# Design review: a minibinder against the PTS system fructose IIA component

## The covered surface

On the PTS system fructose IIA component, this 69-residue minibinder covers a mostly helical surface where hydrophobic side chains lie among polar and charged ones. All structures and binding effects described here are computed, so experiments might show something different.

Target sequence: MFAIIVGTHGRLAEELLSSVEMIFGEVQNTAAVTFLPGEGPADITAKYEAVLEKLDTSGGVLFLVDIFGGTPYNAACRIVINNEQYGIVTGVSMPMLVDMANTQALDEGTDIRALMEKAASVGQKGIRLFHASAVNS

Starting binder: GKLTIPQVVKRFREIDPEAKDEAELERRMEAHLKSSGLDLTPNAQAALSILVSGSPPMERALKRILARQ

Binder helix 1 sets Ile5 and Pro6 against target Phe24, while its Lys10 and Arg13 form salt bridges with target Glu108 and Asp99, respectively. Helix 3 meets target Met22 and Ile23 through Asn43, and the region around target Val98 through Ile50 and Leu51. In helix 4, Glu59 pairs with target Arg128.

Each variant makes one binder mutation in the incumbent, the best design so far, and is compared with it. A mutation is carried forward only when its variant becomes the incumbent.

## Helix 3 and the flanking salt bridges

Asn43Ile is predicted to impair binding. In helix 3, Asn43 rests against target Met22 and Ile23 and hydrogen-bonds to the Met22 backbone. Isoleucine cannot make that side-chain bond, a plausible cost, though the variant has no reliable placement on the target to confirm it.

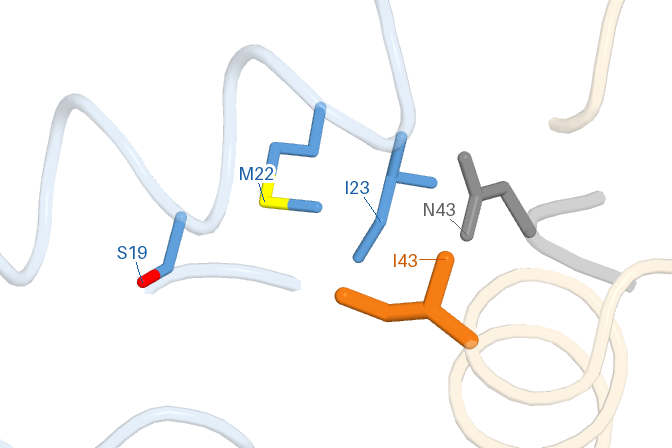
Asn43Ile beside target Met22 and Ile23, with the old side chain in gray, the new one in orange and target residues in blue. Only one of the repeated predictions is pictured each time, with dashes for its possible hydrogen bonds; only those that persist from model to model count as bonds in the text.

Leu51Glu, further along helix 3, also impairs predicted binding. The leucine lies against target Val98, Asp99 and Asn102. The glutamate's contacts are uncertain, but partly burying a negative charge beside Asp99 is probably unfavorable.

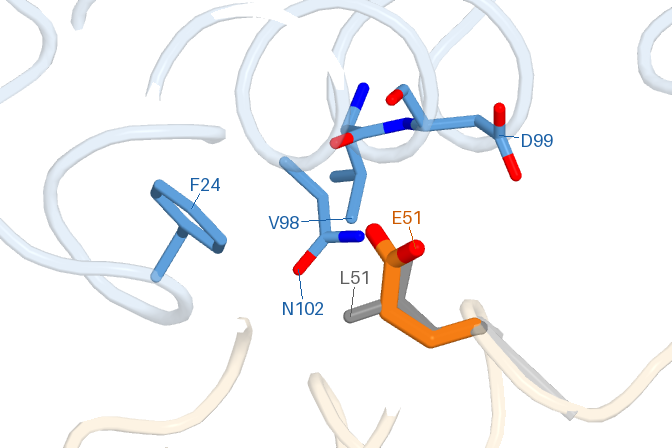
Leu51Glu, overlaid on the incumbent's pose, with target Phe24, Val98, Asp99 and Asn102.

In helix 1, Lys10Trp is expected to impair binding. Lysine offers a hydrocarbon stem to target Leu106 and a positive tip to Glu108. Tryptophan gives up the charge, and no dependable bound arrangement emerges to suggest that its ring compensates.

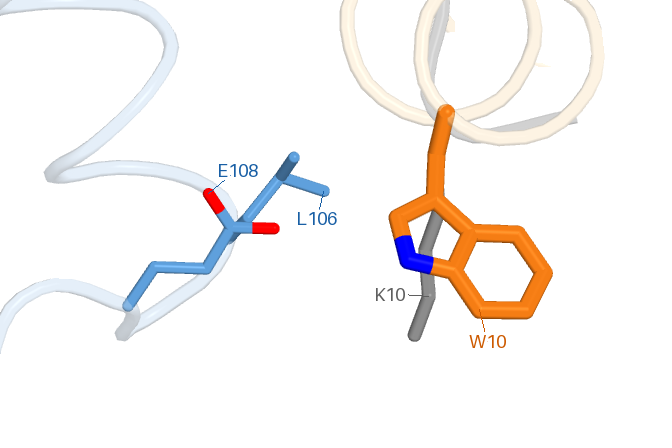
Lys10Trp with target Leu106 and Glu108.

The prediction for Ala47Phe, in helix 3, is impaired binding. Alanine only grazes target Ile23 and Phe24, but light contact need not mean room for a ring. Crowding is a reasonable guess, since the variant's position is unresolved.

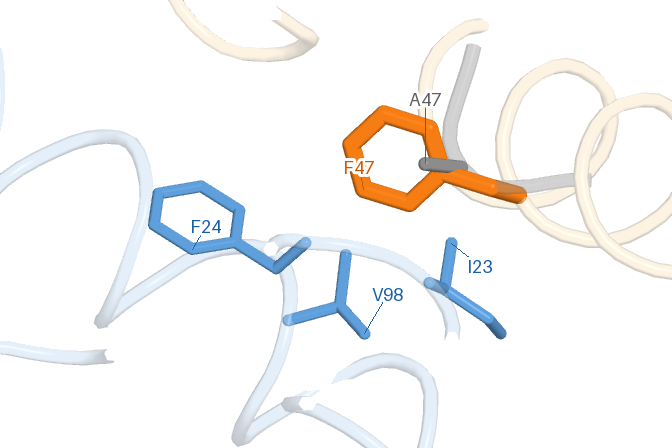
Ala47Phe with target Ile23, Phe24 and Val98.

Glu59Pro impairs modelled binding and leaves the complex ill defined. Proline removes the charge that pairs with target Arg128 and may also distort helix 4. This variant cannot separate the two effects.

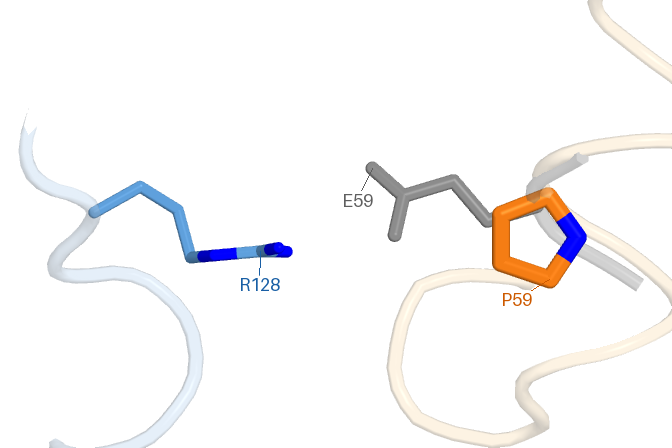
Glu59Pro with target Arg128.

Asn43Phe is predicted to impair binding, with no trustworthy placement for the ring. Like isoleucine, phenylalanine lacks the amide that bonds to the target's Met22 backbone. Hydrophobic neighbors alone seem insufficient reason to make this position hydrophobic.

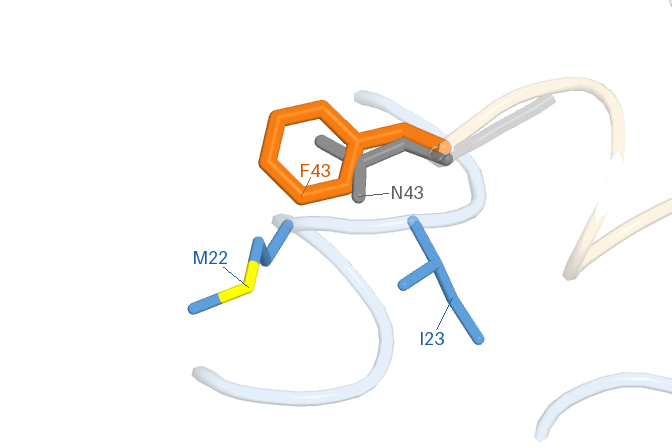
Asn43Phe with target Met22 and Ile23.

## Helix 1 and the loop after helix 3

With Pro6Trp, computed binding is impaired. The compact proline in helix 1 nestles among target Phe24, Asn102, Ala105 and Leu106. Tryptophan may be too large for that space, although its own contacts cannot be established.

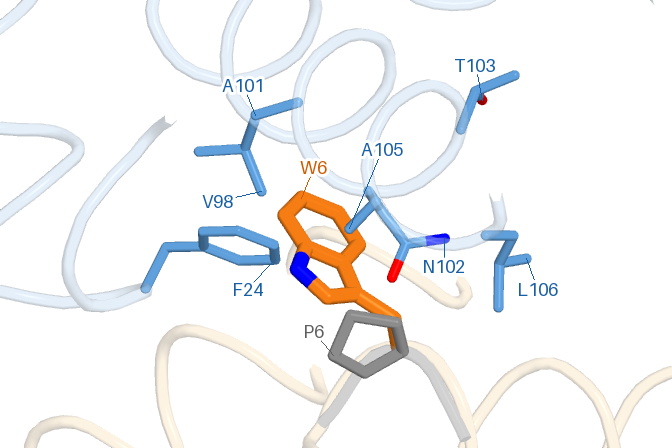
Pro6Trp, overlaid on the incumbent's pose, with target residues including Phe24, Asn102, Ala105 and Leu106.

Pro6Tyr is likewise expected to impair binding. A somewhat smaller aromatic group with a hydroxyl still yields no convincing complex, consistent with limited room between target Phe24 and Leu106.

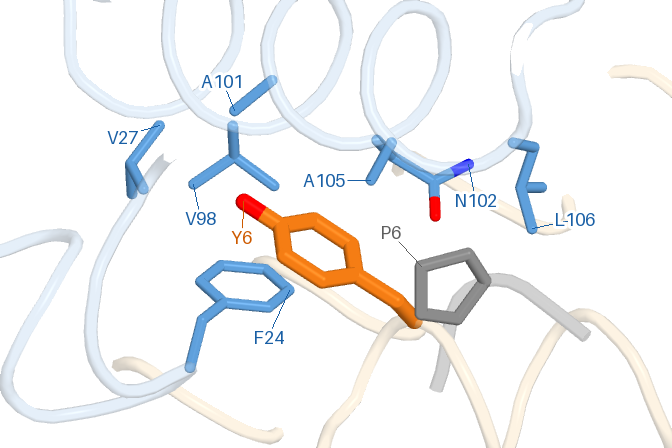
Pro6Tyr with target residues including Phe24, Asn102, Ala105 and Leu106.

Lys10Asn impairs predicted binding, so the starting design remains the incumbent. Short, neutral asparagine cannot reproduce the salt bridge to target Glu108 and may cover less of Leu106. Where it would actually sit is unclear.

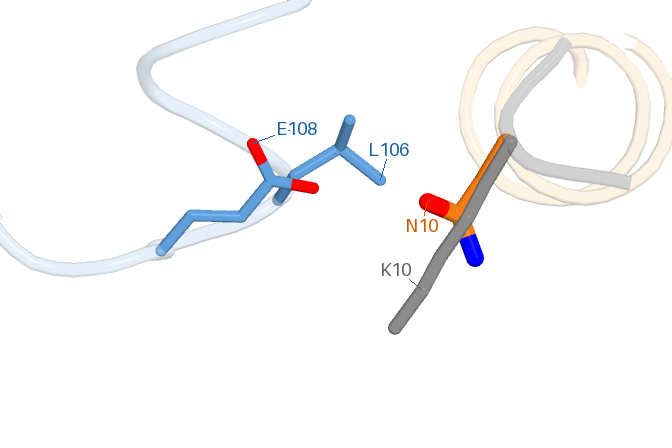
Lys10Asn with target Leu106 and Glu108.

Gly54Met, in the loop after helix 3, is predicted to improve binding and becomes the incumbent. Glycine only brushes target Lys125, whereas methionine lies across Ser121, Val122 and Lys125. Its flexible, nonpolar chain probably helps by burying the valine and the lysine's hydrocarbon stem. Elsewhere, binder Ala47 settles against target Ile23, and binder Lys10 loses its salt bridge to Glu108, so that bridge appears dispensable here.

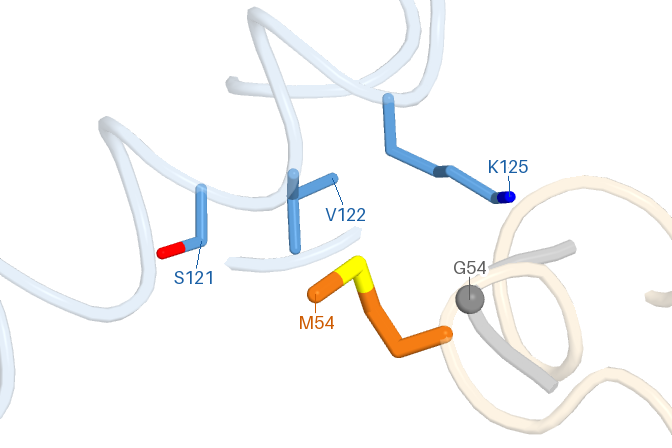
Gly54Met with target Ser121, Val122 and Lys125.

Against this new incumbent, Pro6Ile is predicted to impair binding severely. Proline's fit among target Phe24, Asn102, Ala105 and Leu106 gives way to an uncertain complex. Since an aliphatic replacement loses along with the aromatics, proline's particular shape or backbone constraint may matter. The larger drop is relative to a better design, so it does not rank isoleucine below the aromatics.

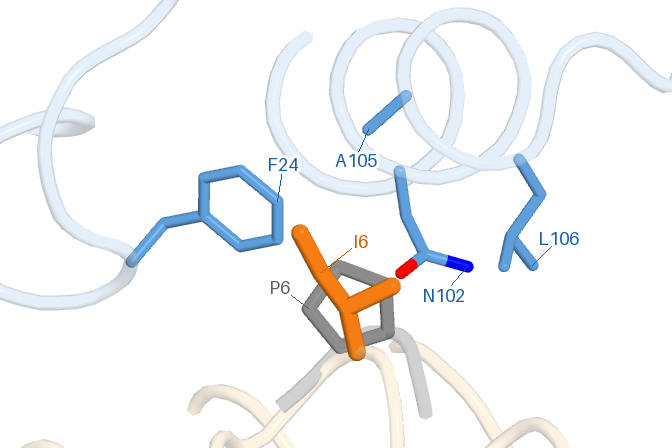
Pro6Ile with target Phe24, Asn102, Ala105 and Leu106.

## Helices 3 and 4

Leu51Ala greatly impairs modelled binding. In the incumbent, leucine touches target Phe24 as well as Val98, Asp99 and Asn102, while the alanine variant cannot be placed reliably. Together with the glutamate result, this suggests that the site needs nonpolar bulk.

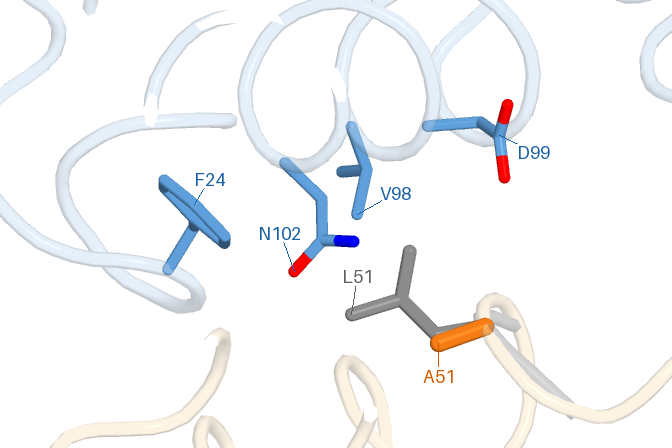
Leu51Ala, overlaid on the incumbent's pose, with target Phe24, Val98, Asp99 and Asn102.

For Ala47Arg, a large impairment of binding is predicted. Alanine now sits directly against target Ile23, a hydrophobic neighbor ill suited to a long, charged side chain. Neither arginine nor phenylalanine gives a well-defined complex, which points to size as the shared problem.

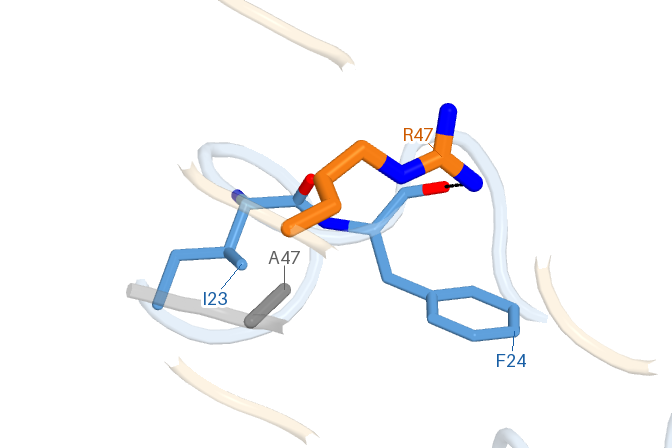
Ala47Arg with target Ile23 and Phe24.

Glu59Asp is expected to impair binding. The shorter acid keeps the salt bridge to target Arg128, and binder Lys10 even regains its bridge to Glu108. These contacts do not explain the loss.

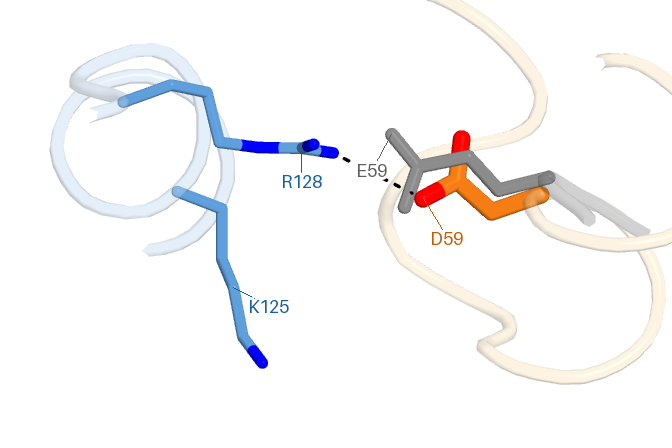
Glu59Asp with target Lys125 and Arg128.

Asn43Val sharply impairs computed binding and leaves the binder's placement in doubt. In this incumbent, asparagine still touches target Met22 and Ile23 but shows no hydrogen bond, so that bond cannot be the whole explanation. All three replacements are nonpolar, suggesting that asparagine's polarity or shape suits the position.

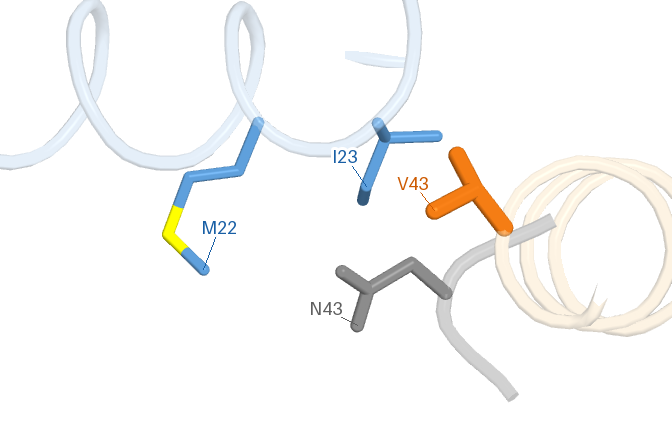
Asn43Val with target Met22 and Ile23.

At the end of helix 3, Ser53Met is predicted to improve binding and joins Gly54Met in the incumbent. Serine makes only glancing contact with target Lys125 and Arg128, while methionine reaches Val122, Lys125 and Gly126. Because glycine has no side chain, Gly126 may leave a shallow hollow on the target helix that methionine can fill, extending the patch covered by binder Met54.

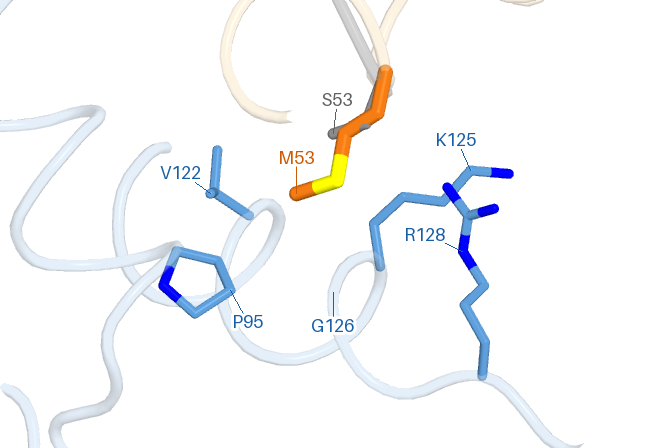
Ser53Met with target Pro95, Val122, Lys125, Gly126 and Arg128.

Predicted binding is impaired by Ile50Leu. Both isomers contact target Pro95 and Val98 from helix 3, so the partners alone offer no explanation. Isoleucine's branching nearer the backbone may fit this surface more closely.

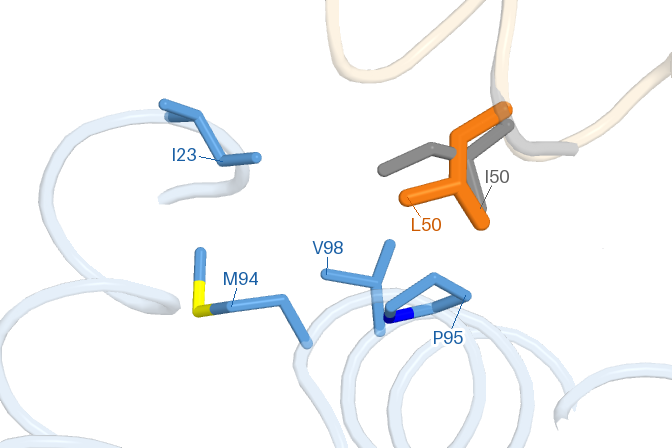
Ile50Leu with target Ile23, Met94, Pro95 and Val98.

Ala44Ser, early in helix 3, is predicted to improve binding and is carried forward. Serine adds a hydroxyl with little extra bulk, but like alanine it only skims target Ile23. The contacts leave this gain unexplained.

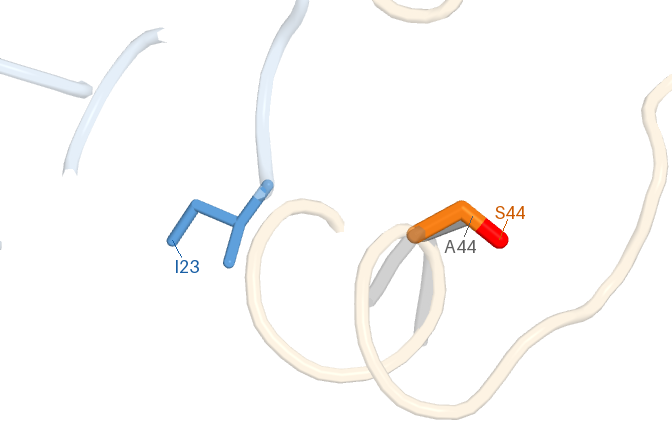
Ala44Ser with target Ile23.

## The whole interface

The best design overall is Ala44Ser/Ser53Met/Gly54Met. It is predicted to bind far better than the starting design, and its interface is modelled with confidence.

Final binder: GKLTIPQVVKRFREIDPEAKDEAELERRMEAHLKSSGLDLTPNSQAALSILVMMSPPMERALKRILARQ

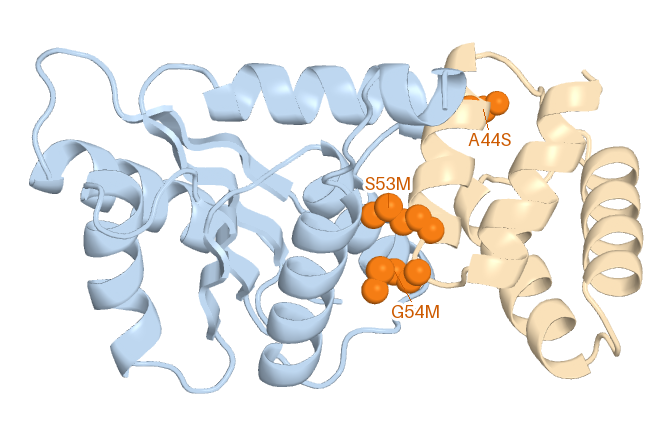
The final complex, with the target in pale blue, the binder in pale orange and the Ala44Ser/Ser53Met/Gly54Met side chains as orange spheres.

The predictions favor a closely fitted, largely nonpolar center. Binder Ile5, which is never varied, and Pro6 cover target Phe24, with proline preferred over each larger residue tried. Binder Ile50 meets target Pro95 and Val98, and Leu51 spans Phe24, Val98, Asp99 and Asn102. Near target Ile23, the favored binder residues are a polar asparagine at 43, serine at 44 and a small alanine at 47. The gains with the clearest structural explanation come from long, flexible, nonpolar side chains at binder positions 53 and 54, which cover the target helix between Ser121 and Gly126.

Among charged positions, the predictions favor binder Glu59 opposite target Arg128, even over aspartate. They also favor binder Lys10 beside target Leu106 over tryptophan or asparagine, although the final design lacks its salt bridge. They argue against bulky residues at binder positions 6 and 47, hydrophobic replacements at 43, leucine at 50, a negative charge or a shortened side chain at 51, and proline at 59.